The binder covered a patch of helix, strand and loop on 2-C-methyl-D-erythritol 4-phosphate cytidylyltransferase from Porcincola intestinalis, where hydrophobic side chains lie between charged ones. It was an 80-residue minibinder that met this surface mainly through its first helix. All structures and binding outcomes here were computed, and none was measured.

Target sequence: MQKNAAVILSAGAGKRMHQSMPKQYLSLCGKPVIAWTIEVFQQSPDIDEIVLVTGPDQVMKCREEIVKRYGLTKVSRIVPGGEERGDSVLCGLHALSDDISCVLIHDGARPLVSQEVIVRAAEAAALYGAAAVAVPARDTVKIVDEQEMVVSTPDRRTLRMMQTPQAFSYPLILAAYEKVFADGVTVTDDAMAAEYAGARVKIVEGDVRNIKITVPQDLLLAELLIKEWKRT

Starting binder: MSEERRRRRRRALAISRLYVIYERALESGRSAAAVERAARAMREYRDDLRRSPRRDEILLEYLDDFIEQLEEELERLRRR

Co-folded model of the target and the binder:
């Protein structure tokens, strides 16, 4: 039987965060951002297990104040991550149950991901082995040199702005990250790790509303989007 | 890549694995045998790490803490 898991990455998973609250713990319409994010995966019929990757000092707090408080019963493990995002992903992959066939890797700061996006990502990973959610580039992109002079302008029609979830056959992405780790390569997303290991990655239609909360203005936008959902 | 950065990456992965071992042992929490096996495994790893050129003092501190917690739980289970 094929089983799908989510690895959800919390901000500061391997970083020092003792000076301030992680952004994912900020309140979004009365509930922490990370709780909104995990709930989307908790409620998905396509997700069987959730692993949460947090900062080392946050494991117990997350267990009590997020997982237990909001009844997130699909969360099987909460583990600390590493300094870089890819280290944290590998920590999460190693915490999954042995029978997981497909993994969706998702930013904890993206609480507005839809069920439709999750389904599209999981289905594409089942067909292609590797899939990543993205939207078309809206702005013109320039390639520049070290002096900030324009070198060229890529065709915008061929460009995608990456989001999460990014979904993979479990053996594929585990081997990819182990190779990245062994070779000392830095990757900026999970698709890049798969590419490094020689896999082709299918782009899946994302959603411009699937924003990542990185600055205070993003939180305000997220609240407006949630209130719009409630009015329907 | 610097040797220090590689060491920190190995440490993070190792610590994450210790959490998994600890939680798994406590999920079987009415089984003194499971808790004892986890404690023994961690003690053996600690001893191996102390002898290794990849000795890592921060990782050793985590191991000491987990071993102590498992041994306390083992004592609690044996009193029942």
């Amino acid at each position: 039987m094929q089983k799908n898991a989510a690895v959800i990455l919390s901000a500061g998973a391997g970083k020092r965060m003792h000076q301030s609250m992680p952004k994912q713990y900020l309140s979004l319409c009365g509930k922490p951002v990370i709780a909104w994010t995990i709930e989307v995966f908790q409620q998905s019929p396509d997700i069987d297990e959730i692993v949460l990757v947090t900062g080392p000092d946050q494991v117990m707090k997350c267990r009590e104040e997020i997982v237990k408080r909001y009844g997130l019963t699909k969360v099987s493990r909460i583990v600390p991550g590493g300094e870089e995002r890819g280290d944290s992903v590998l920590c999460g992959l190693h915490a999954l149950s042995d029978d997981i066939s497909c993994v969706l890797i998702h930013d904890g700061a993206r609480p507005l991901v839809s069920q439709e996006v999750i389904v599209r990502a999981a289905e594409a990973a089942a067909l292609y082995g590797a899939a990543a959610v993205a939207v078309p580039a809206r702005d013109t992109v320039k390639i520049v040199d070290e002096q900030e002079m324009v070198v060229s302008t890529p065709d915008r029609r061929t460009l995608r702005m990456m989001q999460t979830p990014q979904a993979f056959s479990y053996p594929l992405i585990l081997a990819a990250y182990e190779k990245v780790f062994a070779d000392g390569v830095t990757v900026t997303d999970d698709a890049m790790a798969a590419e490094y290991a020689g896999a082709r990655v299918k782009i899946v239609e994302g959603d411009v509303r699937n924003i990542k909360i990185t600055v205070p203005q993003d939180l305000l936008l997220a609240e407006l989007l949630i209130k719009e959902w409630k009015r329907t | 890549m610097s040797e220090e950065r590689r060491r920190r990456r190995r440490r993070a992965l190792a610590i994450s694995r210790l959490y998994v071992i600890y939680e798994r042992a406590l999920e079987s929490g009415r089984s003194a045998a499971a808790v004892e096996r986890a404690a023994r495994a961690m003690r053996e790893y600690r001893d191996d790490l102390r002898r290794s050129p990849r000795r890592d003092e921060i990782l050793l501190e985590y191991l000491d803490d987990f071993i102590e917690q498992l041994e306390e739980e083992l004592e609690r289970l044996r009193r029942r």

## Round 1: L13I and S16T

Binder L13 lay against target L90 and C91, and binder S16 also touched C91. With L13I and S16T, the design was predicted to bind far more weakly than the start. It had no reliable pose; both new residues branch near the backbone, which may have suited this helix poorly.

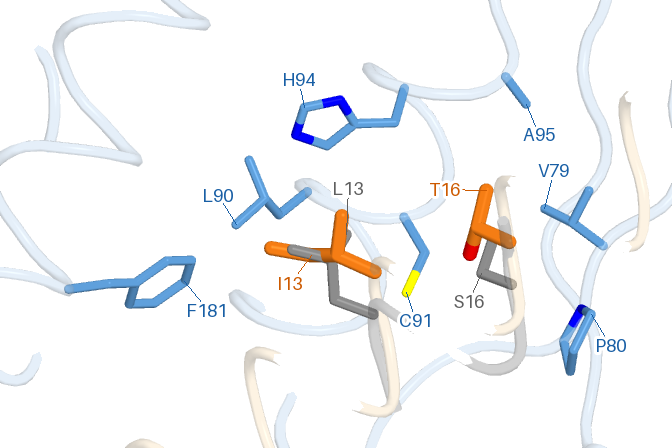
L13I and S16T near target L90 and C91, with old side chains gray, new ones orange and target residues blue. In every panel, a dashed line is a polar contact in that particular model; the text counts only contacts that most of the models share.

## Round 2: Y19W and E23V

Y19W enlarged a ring resting on target V59 and P80, while E23V removed the acid paired with target R63. The variant scored far below the start. It could not be placed with confidence, leaving the cause unclear.

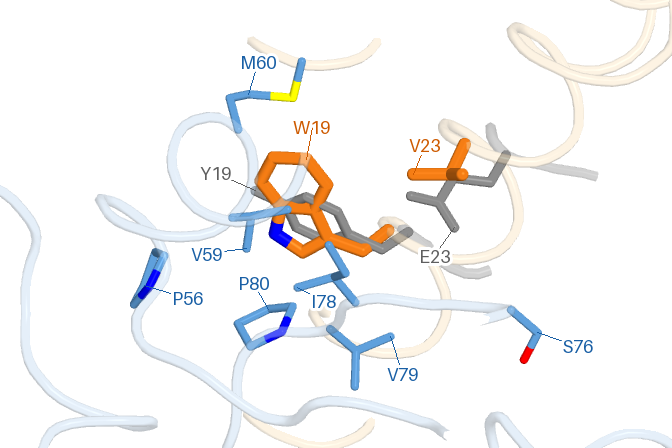
Y19W and E23V beside target V59, I78 and P80.

## Round 3: R5K and E27Q

R5K changed a residue hydrogen-bonded to target T186, and E27Q one salt-bridged to target R77. Predicted affinity was essentially unchanged, and the start remained the running best. K5 paired with target E84 while Q27 only grazed target S76 and R77, so one salt bridge may have offset the loss of another.

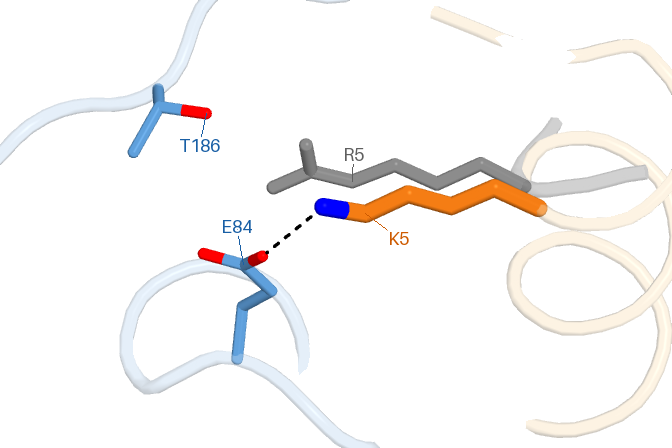
R5K with target E84 and T186.

## Round 4: E23Q and Y62E

E23Q neutralized the partner of target R63, and Y62E replaced a third-helix residue that brushed target P56. The pair brought a large predicted gain and became the running best. Q23 lay against target R77 and hydrogen-bonded to the backbone of I78, while E62 made no lasting contact. An amide can donate a hydrogen bond to a strand where a carboxylate cannot, a plausible explanation, though neither mutation was tested alone.

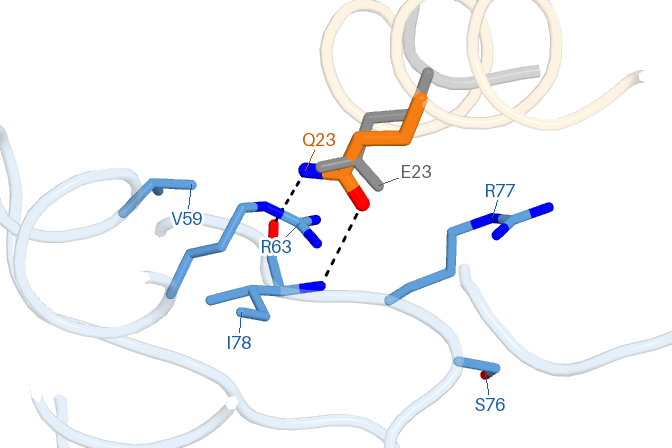
E23Q among target R63, R77 and I78.

## Round 5: S16M and Y19V

Binder S16 now hydrogen-bonded to the target's P80 backbone besides touching C91, and Y19 still covered target V59 and P80. S16M with Y19V was expected to reduce affinity sharply. No dependable pose emerged; methionine may have crowded its site, or valine may have covered too little.

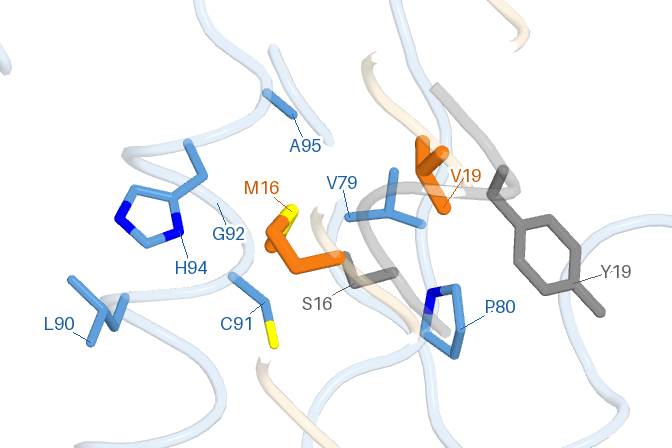
S16M and Y19V laid onto the earlier pose, near target V79, P80 and C91.

## Round 6: R8H and Q23Y

R8H altered the salt-bridge partner of target E83, and Q23Y the amide against target R77 and I78. This design scored far below the running best. H8 hydrogen-bonded to E83, Y23 kept the strand contacts, and binder R24 gained a salt bridge with target D98. Losing the E83 charge pair and S16's bond to the P80 backbone may have outweighed all of these.

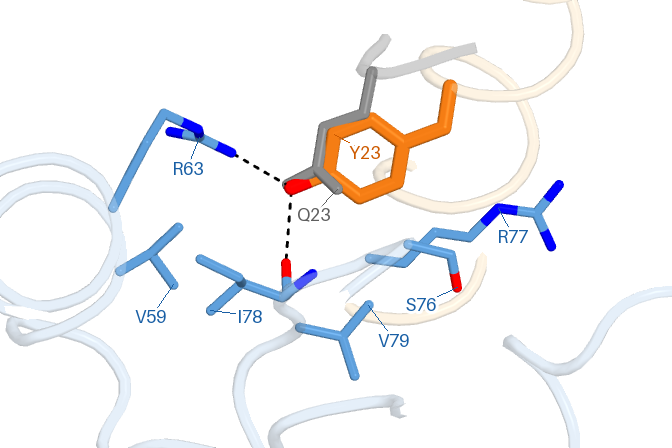
Q23Y beside target R77 and I78.

## Round 7: S16Y, V20F, Q23M and R24Y

S16Y and V20F put rings where the binder touched target P80, C91 and A95. Q23M removed the amide bonded to target I78, and R24Y a positive charge near target R77. The result was expected to be a much weaker binder. It found no convincing pose, perhaps because the rings held the helix away.

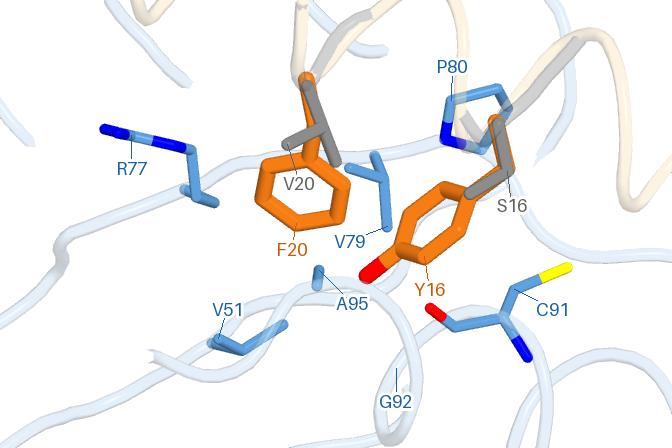
S16Y and V20F overlaid on the earlier pose, with target V79, C91 and A95.

## Round 8: S16F and V20Y

S16F and V20Y enlarged just the residues facing target P80, C91 and A95. A large predicted loss followed. The pose was unresolved even with binder Q23 and R24 intact, suggesting too little room for this pair of rings.

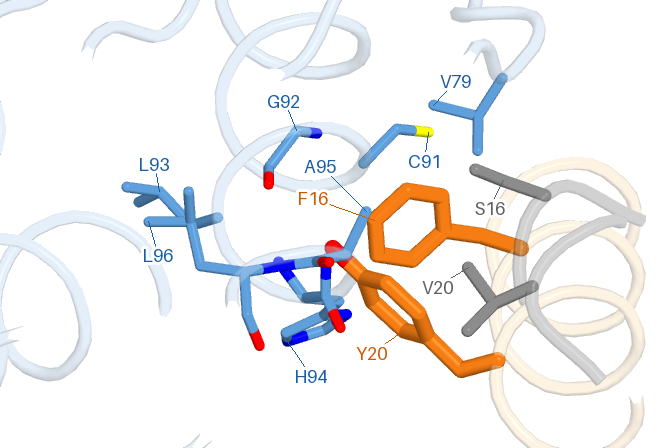
S16F and V20Y superimposed on the earlier pose, near target C91, H94 and A95.

## Round 9: R9K and S16Q

R9K shortened a side chain that touched target F181 and bonded to its backbone, and S16Q lengthened the one at target P80 and C91. Binding was predicted to be far weaker. With no trustworthy pose, the loss of arginine's hydrogen-bonding reach and crowding at 16 both remained possible causes.

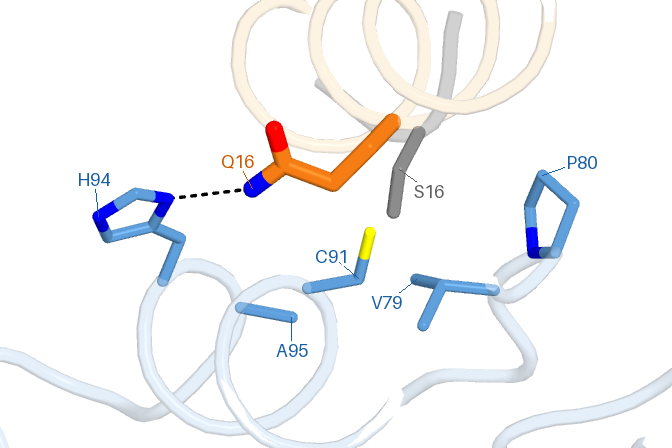
S16Q near target V79, P80 and C91.

## Round 10: R6M and S16A

R6M replaced an arginine with no stable target contact, and S16A removed the hydroxyl bonded to target P80. The design was predicted to bind more tightly, and both mutations were carried forward. M6 rested on target G184, A16 fitted against V79 and C91, and binder R9 gained bonds to target E84 and the V180 backbone. Better nonpolar packing may have settled the helix, though the credit cannot be divided.

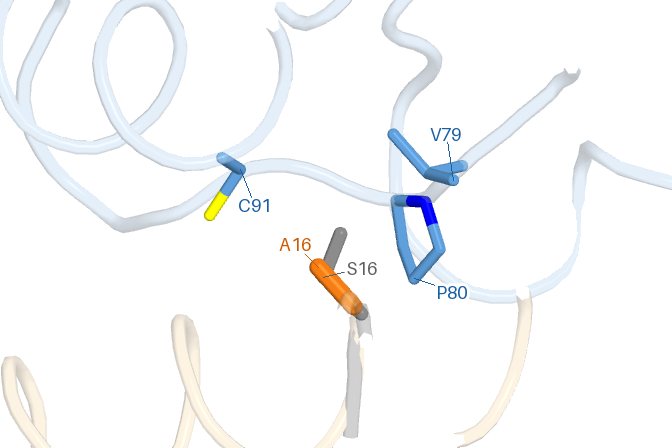
S16A with target V79, P80 and C91.

## Round 11: R9Y and R10V

Binder R9 now paired with target E84 and D87 and bonded to the backbone of V180, F181 and V185, while R10 leaned on F181. R9Y with R10V scored far below the running best. No clear pose remained, plausibly because tyrosine cannot reproduce that charged network.

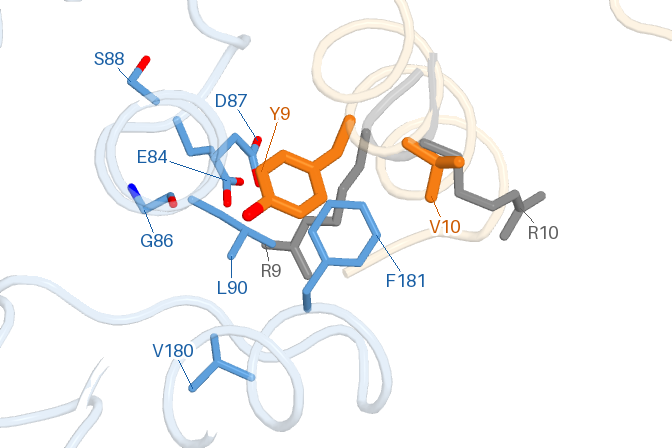
R9Y and R10V laid onto the earlier pose, near target E84, D87 and F181.

## Round 12: M6R and Q23E

M6R and Q23E restored the starting residues at positions touching target G184, R77 and I78. Together they were expected to reduce affinity greatly. R6 only skimmed target F181, and E23 regained target R63 but lost the I78 bond. Binder R9 also lost its bonds to E84, V180 and F181, suggesting that the recovered salt bridge was poor compensation.

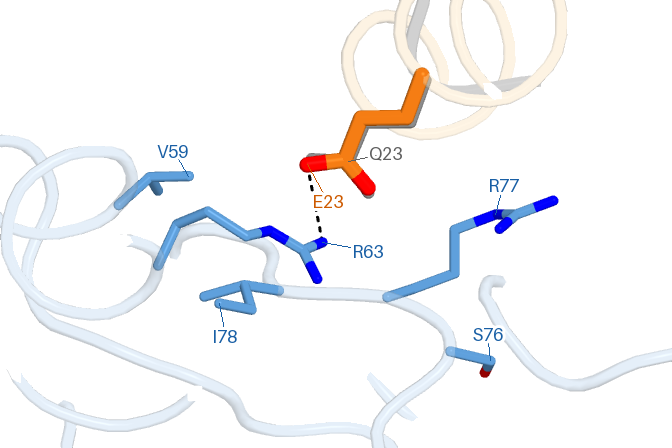
Q23E among target R63, R77 and I78.

## Round 13: L13V and Q23M

L13V shortened the leucine nestled among target L90, C91, H94 and F181, and Q23M removed the amide bonded to I78. The predicted loss was large. The binder's placement became uncertain; valine may have underfilled the patch, and methionine's side chain cannot donate a hydrogen bond.

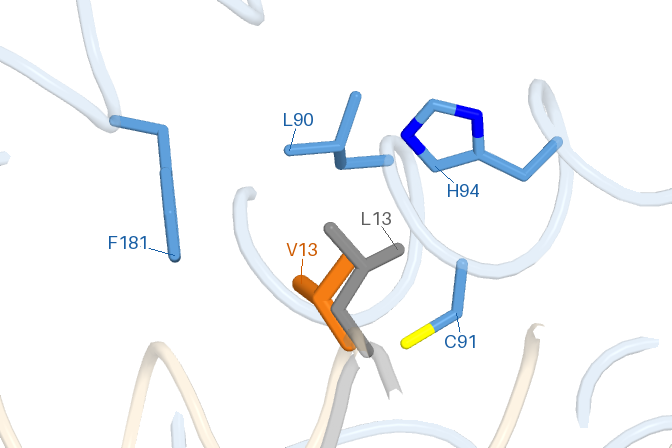
L13V with target L90, C91, H94 and F181.

## Round 14: M6Y, A16G, R24N and E27V

M6Y and A16G changed residues touching target G184, V79 and C91, while R24N and E27V removed the charges around target R77. The variant was expected to be a far weaker binder. Y6 and G16 made only glancing contact, V27 held none, and R9 lost its bonds to E84, V180 and F181. These losses probably outweighed new contacts from binder N24 and V20 to R77, and from Q23 to target R63.

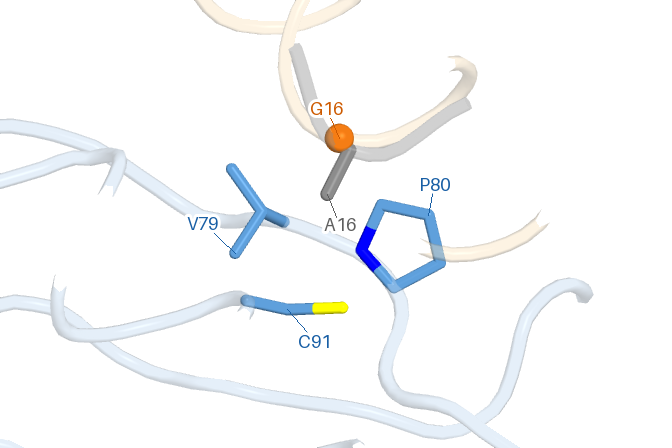
A16G beside target V79, P80 and C91.

## Round 15: A12R and Y19Q

A12R extended a residue that grazed target G81, G82 and C91, and Y19Q removed the ring on V59 and P80. The design scored far below the running best. R12 nevertheless bonded to the G81 and G82 backbone and paired with target E83. Q19 traded target V59 for V79, and binder R9 lost its bonds to the target backbone, which may have cost more than the added contacts returned.

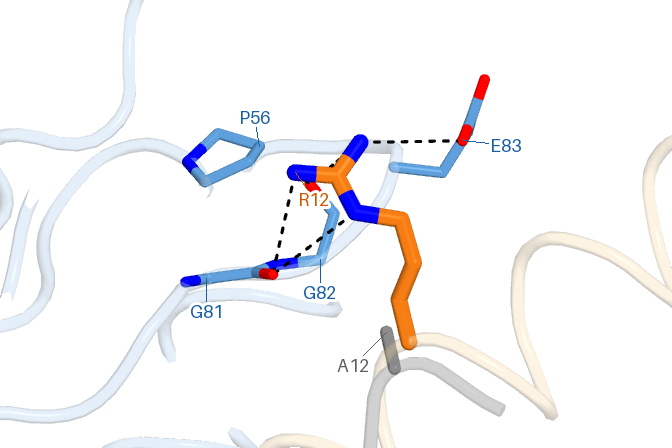
A12R with target G81, G82 and E83.

## Round 16: L13D and V20M

L13D put an acid in place of the leucine against target L90, C91, H94 and F181, and V20M lengthened the residue on A95. The pair was predicted to bind much more weakly. There was no settled pose, and the cost of burying a charge in that largely nonpolar patch is a likely reason.

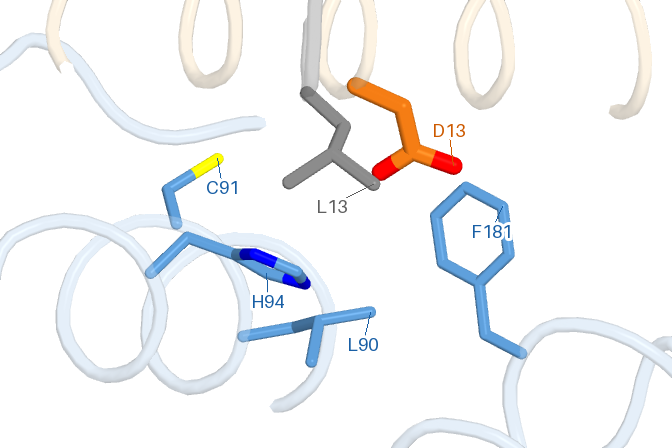
L13D overlaid on the earlier pose, among target L90, C91, H94 and F181.

## Round 17: E27D, R30G, A32P and E44R

E27D shortened the loop acid paired with target R77, while R30G, A32P and E44R changed loop and second-helix residues without persistent target contacts. The set was expected to enhance affinity and became the running best. D27 kept the salt bridge and the others stayed off the target, so the contacts do not explain the gain.

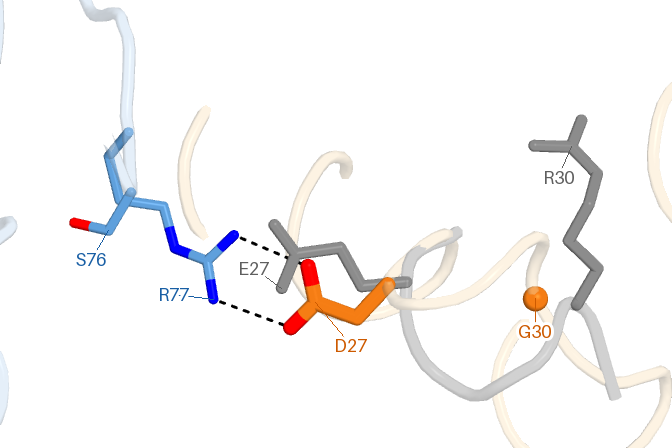
E27D and R30G with target S76 and R77.

## What the predictions favor

The overall best came from round 17 and scored far above the start, carrying R6M, S16A, E23Q, E27D, R30G, A32P, E44R and Y62E.

Final binder: MSEERMRRRRRALAIARLYVIYQRALDSGGSPAAVERAARAMRRYRDDLRRSPRRDEILLEELDDFIEQLEEELERLRRR

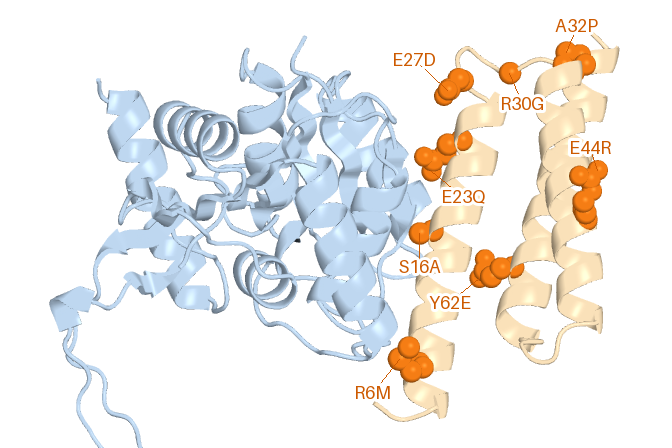
The final complex, with the target pale blue, the binder pale orange and side chains differing from the start as orange spheres.

Mutations always came in groups, so preferences at single positions are inferences. At the binder's center, the predictions favor leucine at 13 against target L90, C91, H94 and F181, alanine at 16 against V79 and C91, tyrosine at 19 over V59 and P80, and valine at 20 on A95.

Toward one end, they favor arginines at 8 and 9 for target E83, E84, D87 and the backbone around F181, with methionine at 6 on G184. Position 5 appeared to tolerate lysine. Toward the other, they favor glutamine at 23 for the target's I78 backbone and an acid at 27 for R77. They argue against bulk at 16 and 20, a shorter or charged residue at 13, and new contacts made at the expense of R9's hydrogen bonds to the target backbone.